Student: Let me start with the surface the binder covers. The target is a short-chain dehydrogenase from Psychrobacter, or perhaps one domain of it. The covered patch includes a strand whose backbone can pair with a strand of the binder, the loop leading into it, and neighboring helices that offer both greasy and polar side chains. These are the sequences we begin with.
Target: MTQGHRNVIDTVILNAGINDFALLTDQNDDTIEQIMLVNVAYPLQLIKRLLPILIAQPSPSQIISIGSTFGSIGYPGFSAYGASKFALRGASEALGREYADTSVRFRYFAPRATKTTMNKDAVVAMNEALKVKMDSPETVAKALIHFISTKQAHQHLGFPERFFAWLNRLFPNIVGNAIVKDLPTIKQYARKS
Starting binder: MTLEALLRFFAPAANGPLHAIFRRDGDYYFLSLRPDPDDPDYILATVEDASTGRRERRRIPRR

In silico complex, binder last:
Amino acid sequence: MTQGHRNVIDTVILNAGINDFALLTDQNDDTIEQIMLVNVAYPLQLIKRLLPILIAQPSPSQIISIGSTFGSIGYPGFSAYGASKFALRGASEALGREYADTSVRFRYFAPRATKTTMNKDAVVAMNEALKVKMDSPETVAKALIHFISTKQAHQHLGFPERFFAWLNRLFPNIVGNAIVKDLPTIKQYARKS
Amino acid sequence: MTLEALLRFFAPAANGPLHAIFRRDGDYYFLSLRPDPDDPDYILATVEDASTGRRERRRIPRR
């Protein structure tokens, strides 16, 4: 009955996401909707169909959602995107508890700003103006590979982002005041309608 | 479960662009699914073996 198995999937990484860096009044209704569908609804629908397959496998498996530090900190210009990443983080936590009695683990990995084609030129220019460090894709990939080998339920990459995520949870006004000081620069680079 | 079976199982969930990375038998694969822009009853799937760069493209019925 039990067979030696090939084609066993032990890790699934959900890395899809779209973004739009603009103040809310400059965002199209369709863009807001697509952010919620692509970043939250479609991944959850995929997970729904994937779970019975993974639970039935003889080996443990993990589903890793690629998030963002914007899933921990509200940031101007990223209200819809940030909302979607908060939602994904919350879903990962809930599913991890809901399926704790199975062989499937739900984990969340939150890279900081990365120099990829997914980051628009305006975001890169803003981060340079604010002196925000961006990681190379290689650095993020190495951190993700390490995360895959651990048992941590979730990880934020980078010291300033980890500290601000922690601080925002305890003292949101301190983090908010620091971010608001940058608001004129953020508005300079945000897409205008 | 074979890769083709997995892709057919995912197709009904691919109502928009979906990217995933999976590890099967120790090897990493990049998966890209999206609706066929020419026919909404089909999904375009691309699978790339991360170690060899070998790509396979499949057009999969949604149901």

Tutor: One caution first: every structure and every verdict here is computed, and no laboratory measurement of affinity backs any of them. On the target, the strand is Asp10 to Leu14, the loop before it runs from His5 to Ile9, and the main helix carries Tyr42, Gln45, Leu46, Arg49, Leu50 and Ile53. Each trial is compared with the best design so far.

Student: Trial 1 is p.Leu6Asp/p.Pro17Asn/p.Asp25Glu. In the starting binder, Leu6 lies on the target's Ile9 and Pro17 on its Val38. Asp25 sits against Arg6 and Asn7, and its side chain hydrogen-bonds to the backbone of Asn7 and Val8. Would these substitutions tighten or loosen the grip on the target?

Tutor: Loosen it, by a large margin, according to the prediction. The starting design remains the best. The model can't place this variant reliably, so there are no new contacts to read. One plausible factor is the charge that Asp6 brings to a spot where Leu6 met greasy Ile9, but nothing separates the three substitutions.

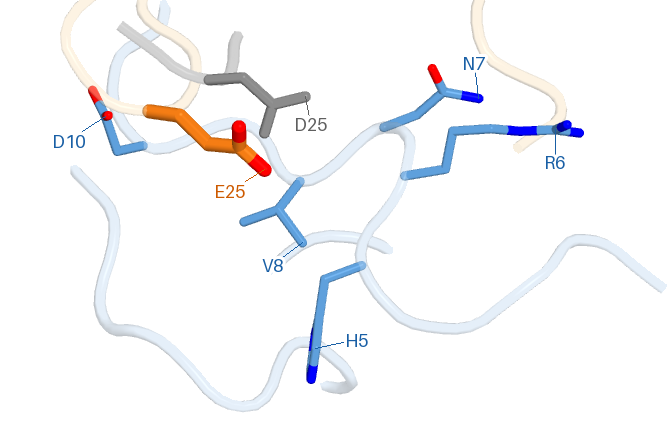
Close-up of p.Asp25Glu near the target's Arg6, Asn7 and Val8, with the old side chain in gray, the new one in orange and the target's residues in blue. These views use one predicted model apiece and draw its polar contacts as dashes; the text counts only contacts that most of the models share.

Student: Trial 2 is p.Thr2Asp/p.Tyr28Trp. Thr2 only grazes the target's Asn7, while Tyr28, on a strand, rests on Ile148. True or false: relative to the best design so far, this pair would favor binding to the target?

Tutor: True, as predicted, and the pair is carried forward. Asp2 still only grazes Asn7, but Trp28 now reaches Thr11 and Ile13 as well as Ile148. The larger aromatic surface probably helps, though the pair was tested together.

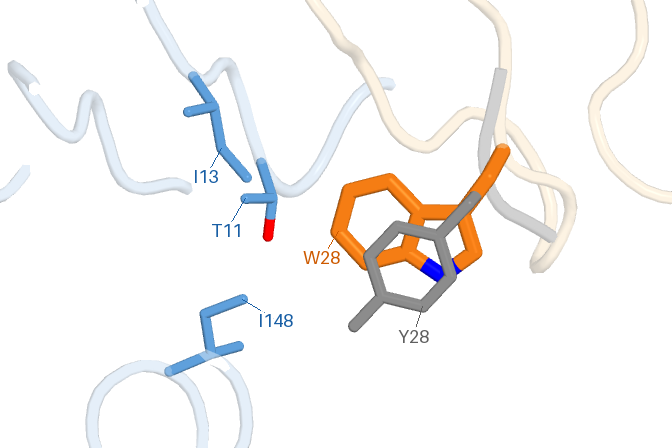
Close-up of p.Tyr28Trp with the target's Thr11, Ile13 and Ile148.

Student: Trial 3 is a single substitution, p.Arg24Phe. Arg24 sits on the binder's first strand, against the target's Asn7 and Ile9. For binding to the target, is this variant an upgrade or a downgrade?

Tutor: An upgrade, the model predicts, so Phe24 joins the best design so far. Phe24 keeps both neighbors and adds Val8. A greasy ring likely suits Val8 and Ile9 better than a charged arginine does.

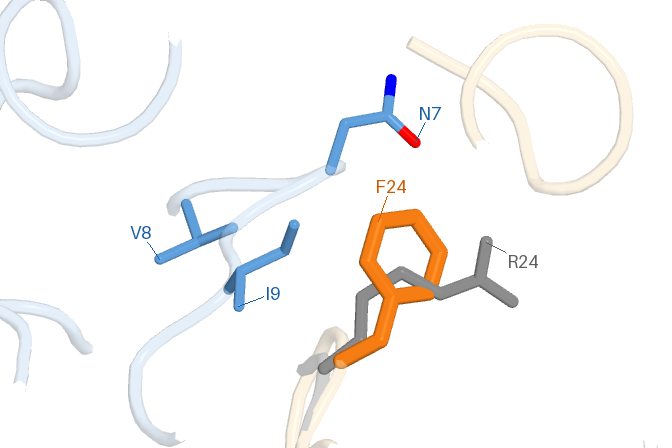
Close-up of p.Arg24Phe with the target's Asn7, Val8 and Ile9.

Student: Trial 4 is p.Met1Asn/p.Asp25Phe. Met1 lies on the target's Ile53, and its backbone hydrogen-bonds to Asn7. Asp25 still makes its side-chain hydrogen bonds to the backbone of Asn7 and Val8. How would binding to the target shift if the binder took on both?

Tutor: It would likely weaken, and the predicted drop is large; the best design so far is unchanged. Asn1 has no steady contact with the target. Phe25 keeps the backbone pairing with Val8 and touches that residue, but a phenylalanine side chain can't replace aspartate's hydrogen bonds. That loss may matter, as may the loss at Met1.

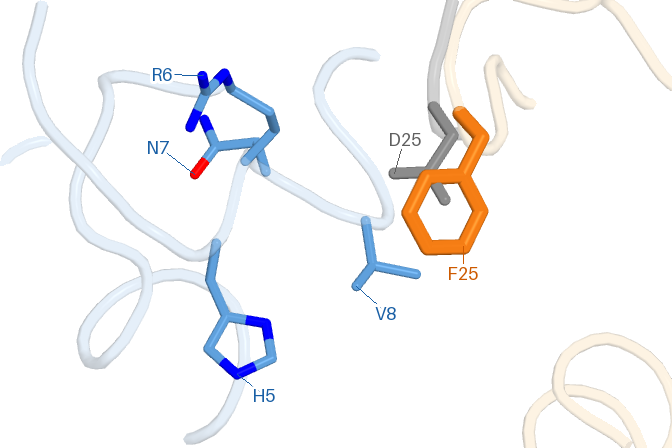
Close-up of p.Asp25Phe with the target's Arg6, Asn7 and Val8.

Student: Trial 5 is p.Phe10Trp/p.Ile21Glu. Phe10, on the binder's helix, covers the target's Leu46 and Leu50. Ile21 pairs backbone to backbone with Ile13 and also rests its side chain there. Does this variant represent an improvement in binding to the target?

Tutor: No, a regression, by the prediction, and neither substitution is kept. Trp10 holds the same two leucines. Glu21 keeps the backbone pairing, but its side chain no longer rests on Ile13. A charged group is probably a poor partner for isoleucine, although the pair doesn't prove which change costs more.

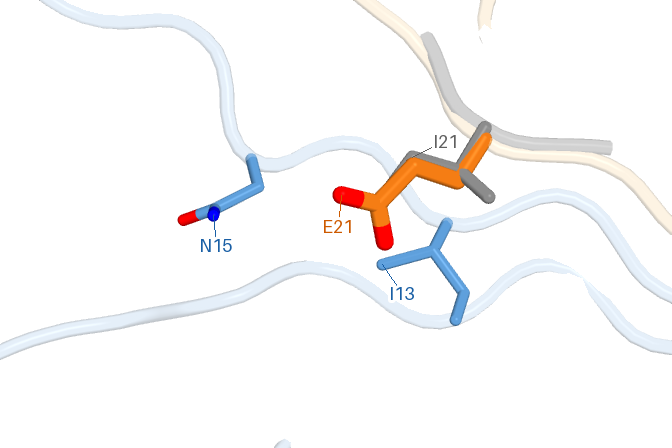
Close-up of p.Ile21Glu with the target's Ile13 and Asn15.

Student: Trial 6 is p.Asp2Ser/p.Trp28Tyr. Asp2 only grazes the target's Asn7; Trp28 covers Thr11, Ile13 and Ile148. Would the pair tighten or loosen the grip on the target?

Tutor: Loosen it, the model expects, so Asp2 and Trp28 stay. Tyr28 retains only a faint touch on Ile148, and Ser2 grazes Asn7 much as Asp2 did. The smaller aromatic surface at position 28 is the likelier reason, which agrees with trial 2, but position 2 changes both times.

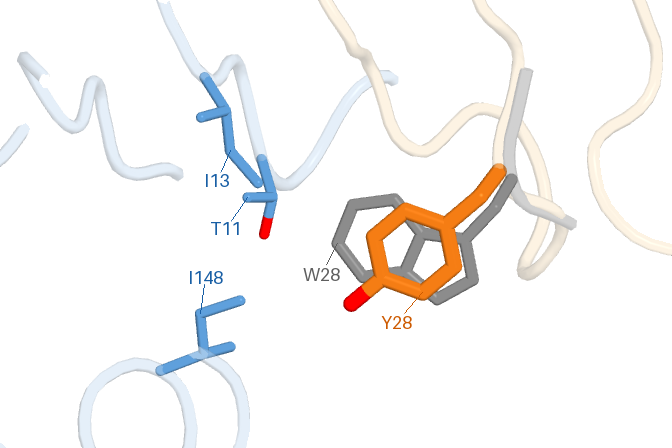
Close-up of p.Trp28Tyr with the target's Thr11, Ile13 and Ile148.

Student: Trial 7 is p.Pro12Gln/p.Arg63Gln. Pro12, on the helix, leans on the target's Arg49, and Arg63, near the tail, has no steady contact. True or false: relative to the best design so far, this pair would favor binding?

Tutor: True, on the model's reckoning, and both glutamines are carried forward. Yet Gln12 loses Arg49, and Gln63 touches nothing. Nearby, Ala13 takes up Arg49 and the backbone of His19 pairs with the target's Asn15, while Phe10 lets go of Leu50. With gains and losses mixed, the contacts don't really explain the result.

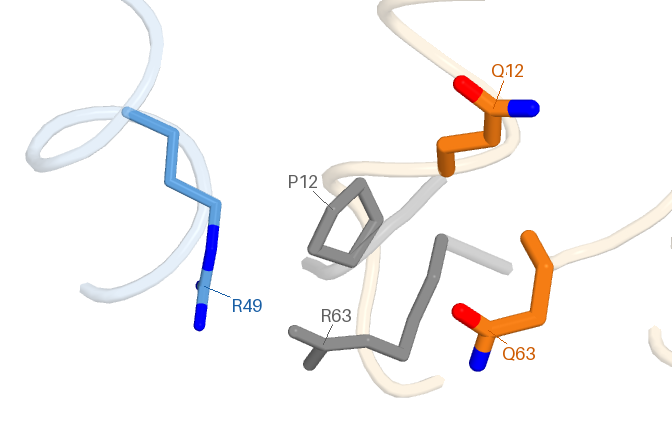
Close-up of p.Pro12Gln/p.Arg63Gln with the target's Arg49.

Student: Trial 8 is p.Asp2Phe/p.His19Val. Asp2 grazes the target's Asn7, and His19 pairs with Asn15 through its backbone. For binding to the target, is this variant an upgrade or a downgrade?

Tutor: A downgrade, as predicted, and the best design so far stands. Phe2 finds Ile145 and Ile148, and Val19 keeps its pairing and adds Leu46. But the whole binder shifts: Met1 leaves Ile53, Leu6 leaves Ile9 and Phe9 leaves Arg49. The new greasy contacts perhaps come at the expense of those older ones.

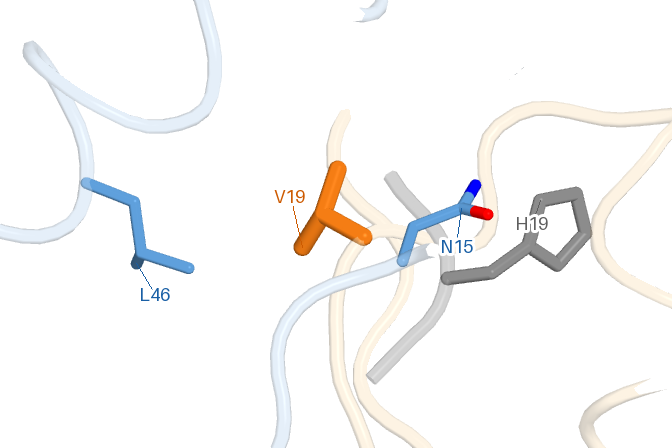
Close-up of p.His19Val with the target's Asn15 and Leu46.

Student: Trial 9 is p.Phe22Tyr/p.Arg23Leu. Phe22 sits on the target's Val12. Arg23 pairs with the backbone of Asp10 and Thr11 and forms a salt bridge with Asp10. How would binding to the target shift?

Tutor: It would probably weaken, and by a lot; neither substitution is retained. The model settles on no dependable placement, so the new contacts can't be read. Leucine has no charge to answer Asp10, which may be part of the cause, but Tyr22 changes at the same time.

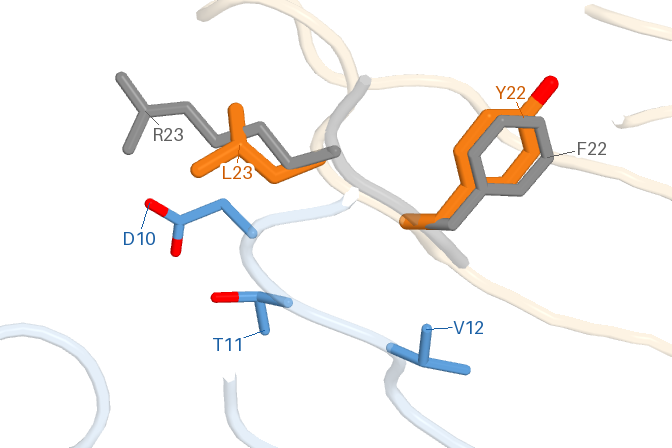
Close-up of p.Phe22Tyr/p.Arg23Leu with the target's Asp10, Thr11 and Val12.

Student: Trial 10 is p.Asp27Arg alone. Asp27 is on the second strand and has no steady contact with the target. Does this variant represent an improvement in binding to the target?

Tutor: No; predicted binding is neither better nor worse, and Asp27 stays in the best design so far. Arg27 makes no steady contact either, so even a reversal of charge has little to act on there.

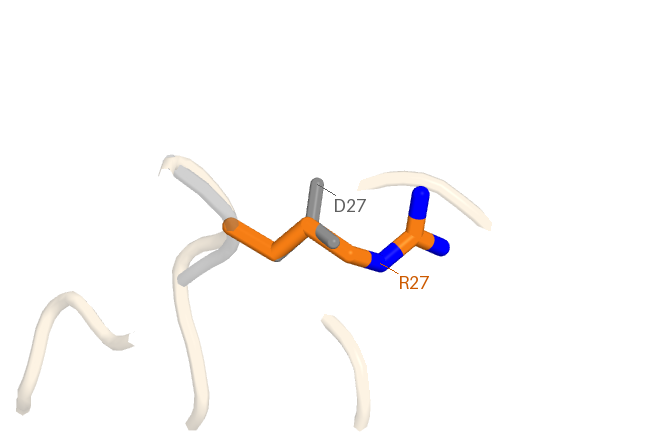
Close-up of p.Asp27Arg, with no target residue close enough to be drawn.

Student: Trial 11 is p.Met1Val/p.Asp2Thr/p.Arg23Thr. Met1 lies on the target's Ile53, Asp2 grazes Asn7, and Arg23 holds its salt bridge with Asp10 as well as its backbone pairing. Would these tighten or loosen the grip on the target?

Tutor: Loosen it, the prediction says, so all three original residues stay. Thr23 still hydrogen-bonds to Asp10 but can't form a salt bridge, and Val1 and Thr2 have no steady contact. The lost positive charge is a reasonable suspect, though the loss of Met1's contact could contribute.

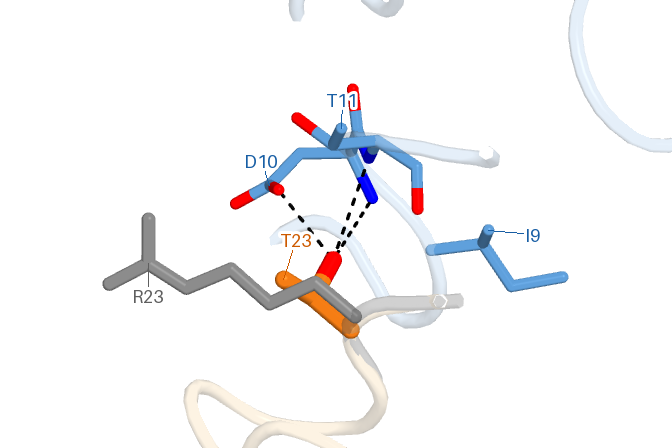
Close-up of p.Arg23Thr with the target's Ile9, Asp10 and Thr11.

Student: Trial 12 is p.Gly16Phe alone. Gly16, in the loop after the helix, just brushes the target's Tyr42. True or false: relative to the best design so far, it would favor binding?

Tutor: False; it is predicted to disfavor binding, and Gly16 remains. Phe16 also does no more than brush Tyr42, while Asn15 loses contact with Gln45 and Pro17 with Tyr42. The bulky ring may disturb its neighbors in the loop without earning a contact of its own.

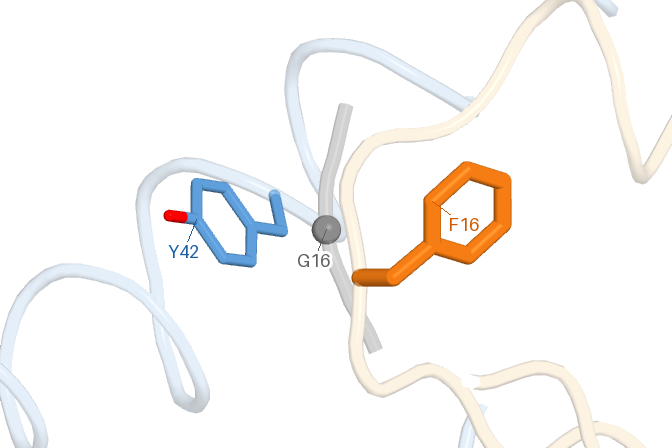
Close-up of p.Gly16Phe with the target's Tyr42.

Student: Trial 13 is p.Phe22Trp alone. Phe22 still sits on the target's Val12. For binding to the target, is it an upgrade or a downgrade?

Tutor: A downgrade, and a large one, in the model's view; Phe22 stays. Trp22 still covers Val12, and Phe10 even regains Leu50, so the listed contacts don't account for the drop. Trp's extra size may fit poorly here, but that is only a guess.

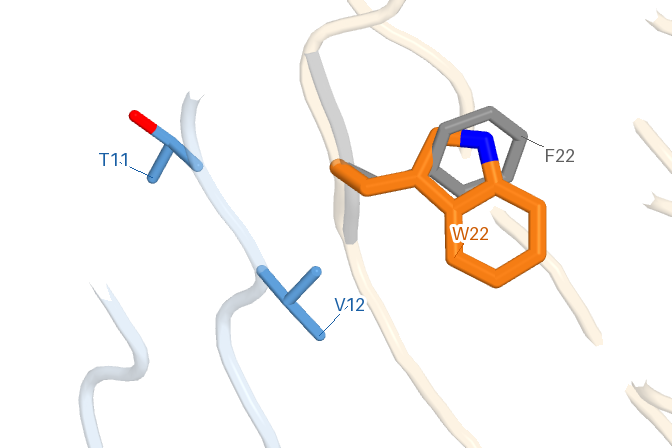
Close-up of p.Phe22Trp with the target's Thr11 and Val12.

Student: Trial 14 is p.Asn15Ala/p.Ile21Glu. Asn15 touches the target's Tyr42 and Gln45 and hydrogen-bonds to Gln45. Ile21 pairs with Ile13 and rests on it. How would binding to the target shift?

Tutor: It would likely weaken, so the best design so far is unchanged. Ala15 keeps Tyr42 but loses Gln45, having no polar group to offer it. Glu21 keeps both the pairing and a touch on Ile13 this time, so its cost, if any, isn't visible in the contacts.

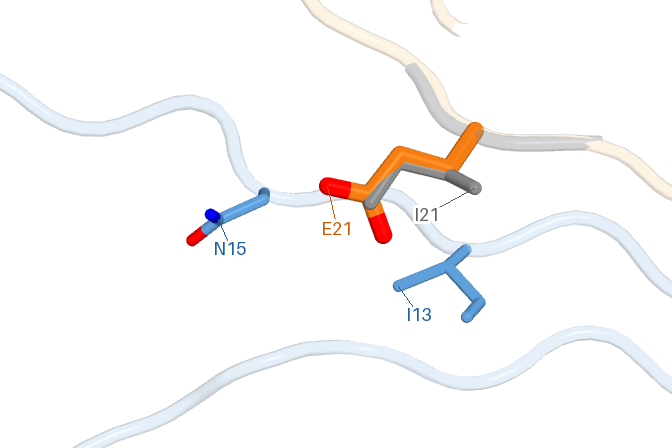
Close-up of p.Ile21Glu with the target's Ile13 and Asn15.

Student: Trial 15 is p.Leu6His/p.Phe10Ala/p.Gly16Phe. Leu6 rests on the target's Ile9, Phe10 on Leu46, and Gly16 brushes Tyr42. Does this variant represent an improvement in binding to the target?

Tutor: No, a marked regression, as predicted, and none of the three is kept. The binder shifts, and none of the new residues holds a steady contact. Losing greasy surface at positions 6 and 10 probably hurts, but the shares can't be divided.

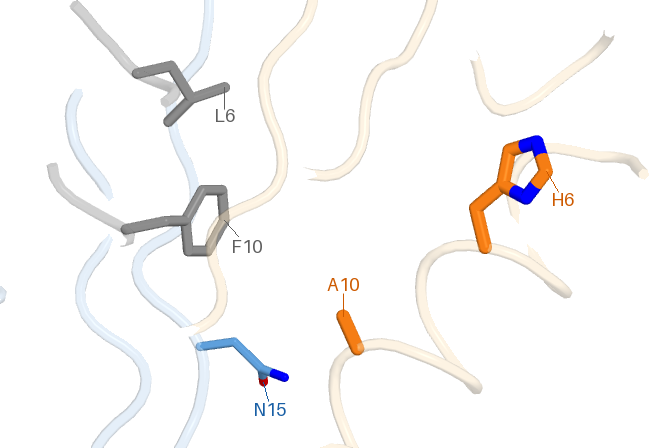
Close-up of p.Leu6His/p.Phe10Ala, with the old binder laid onto the new pose and the target's Asn15 drawn.

Student: Trial 16 is p.His19Gln/p.Arg54Glu/p.Glu56Arg. His19 pairs with the target's Asn15 through its backbone; Arg54 and Glu56, on the last strand, have no steady contact. Would these tighten or loosen the grip on the target?

Tutor: Tighten it, the model predicts, and all three are carried forward. Gln19 keeps the pairing and now also lies against Asn15, a polar neighbor for a polar side chain. Phe10 regains Leu50, though Trp28 loses Ile13. Positions 54 and 56 still touch nothing, and their part remains unknown.

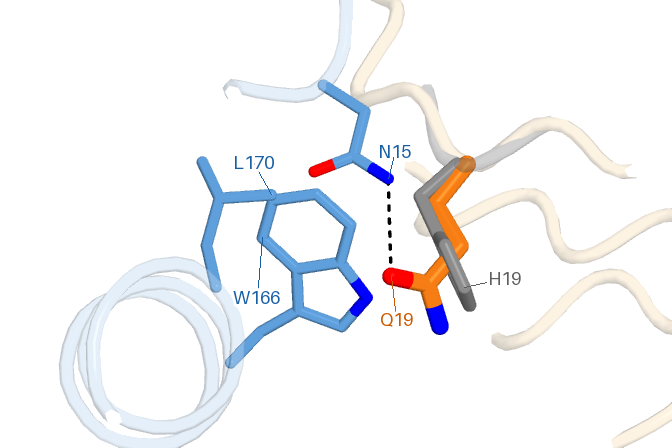
Close-up of p.His19Gln, with the old binder laid onto the new pose and the target's Asn15, Trp166 and Leu170 drawn.

Student: Trial 17 is p.Leu7Lys alone. Leu7 is on the helix but has no steady contact with the target. True or false: relative to the best design so far, it would favor binding?

Tutor: False; it is predicted to disfavor binding strongly, and Leu7 stays. The binder moves, Lys7 meets the target's Glu138, and Leu3 finds new neighbors, but Met1, Leu6 and Phe9 lose Ile53, Ile9 and Arg49. Attraction between opposite charges may favor this other placement.

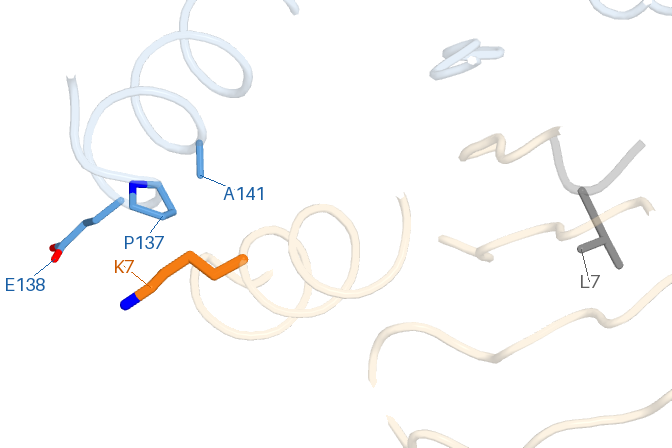
Close-up of p.Leu7Lys, with the old binder laid onto the new pose and the target's Pro137, Glu138 and Ala141 drawn.

Student: Trial 18 is p.Ser32Asp/p.Ile60Val. Neither Ser32 nor Ile60 has a steady contact with the target. For binding to the target, is this an upgrade or a downgrade?

Tutor: Neither; a sideways move, by the prediction, and the pair is not adopted. Asp32 and Val60 stay clear of the target too, which fits the lack of change.

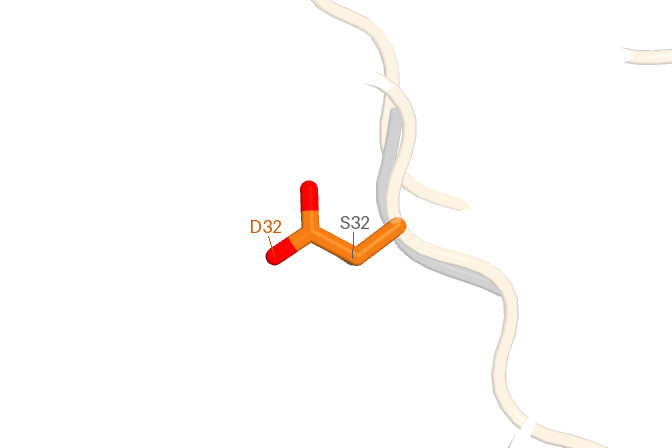
Close-up of p.Ser32Asp, with no target residue close enough to be drawn.

Student: So which design is the overall best?

Tutor: The one from trial 16, predicted to be far better than the start.
Final binder: MDLEALLRFFAQAANGPLQAIFRFDGDWYFLSLRPDPDDPDYILATVEDASTGERRRRRIPRQ

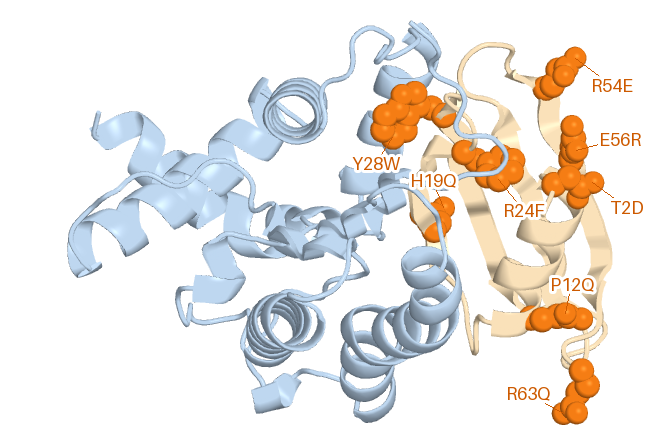
The whole final complex, with the target in pale blue, the binder in pale orange, and the side chains that differ from the start as orange spheres.

Student: What, then, does this target want from a binder?

Tutor: The predictions favor a binder strand paired with the target's Asp10 to Asn15, with side chains matched to each neighbor. Position 24 wants a greasy ring by Val8 and Ile9, the clearest gain because it was tested alone. Position 28 seems to want tryptophan rather than tyrosine, and position 22 phenylalanine rather than anything larger. Position 21 appears to prefer a greasy residue over glutamate, and position 23 a positive charge facing Asp10. Aspartate at 25 looks worth keeping, since both glutamate and phenylalanine appear only in failing combinations. Along the helix side, Met1, Leu6 and Phe10 supply greasy contacts, Asn15 offers Gln45 a polar partner, and glutamine suits position 19.

As for what to avoid, the predictions speak against bulk at Gly16 and lysine at Leu7, each tested alone. They also count against charge at 6 or 21, though there other substitutions came along. Positions 27, 32 and 60, away from the target, tolerate the changes tried but offer no gain.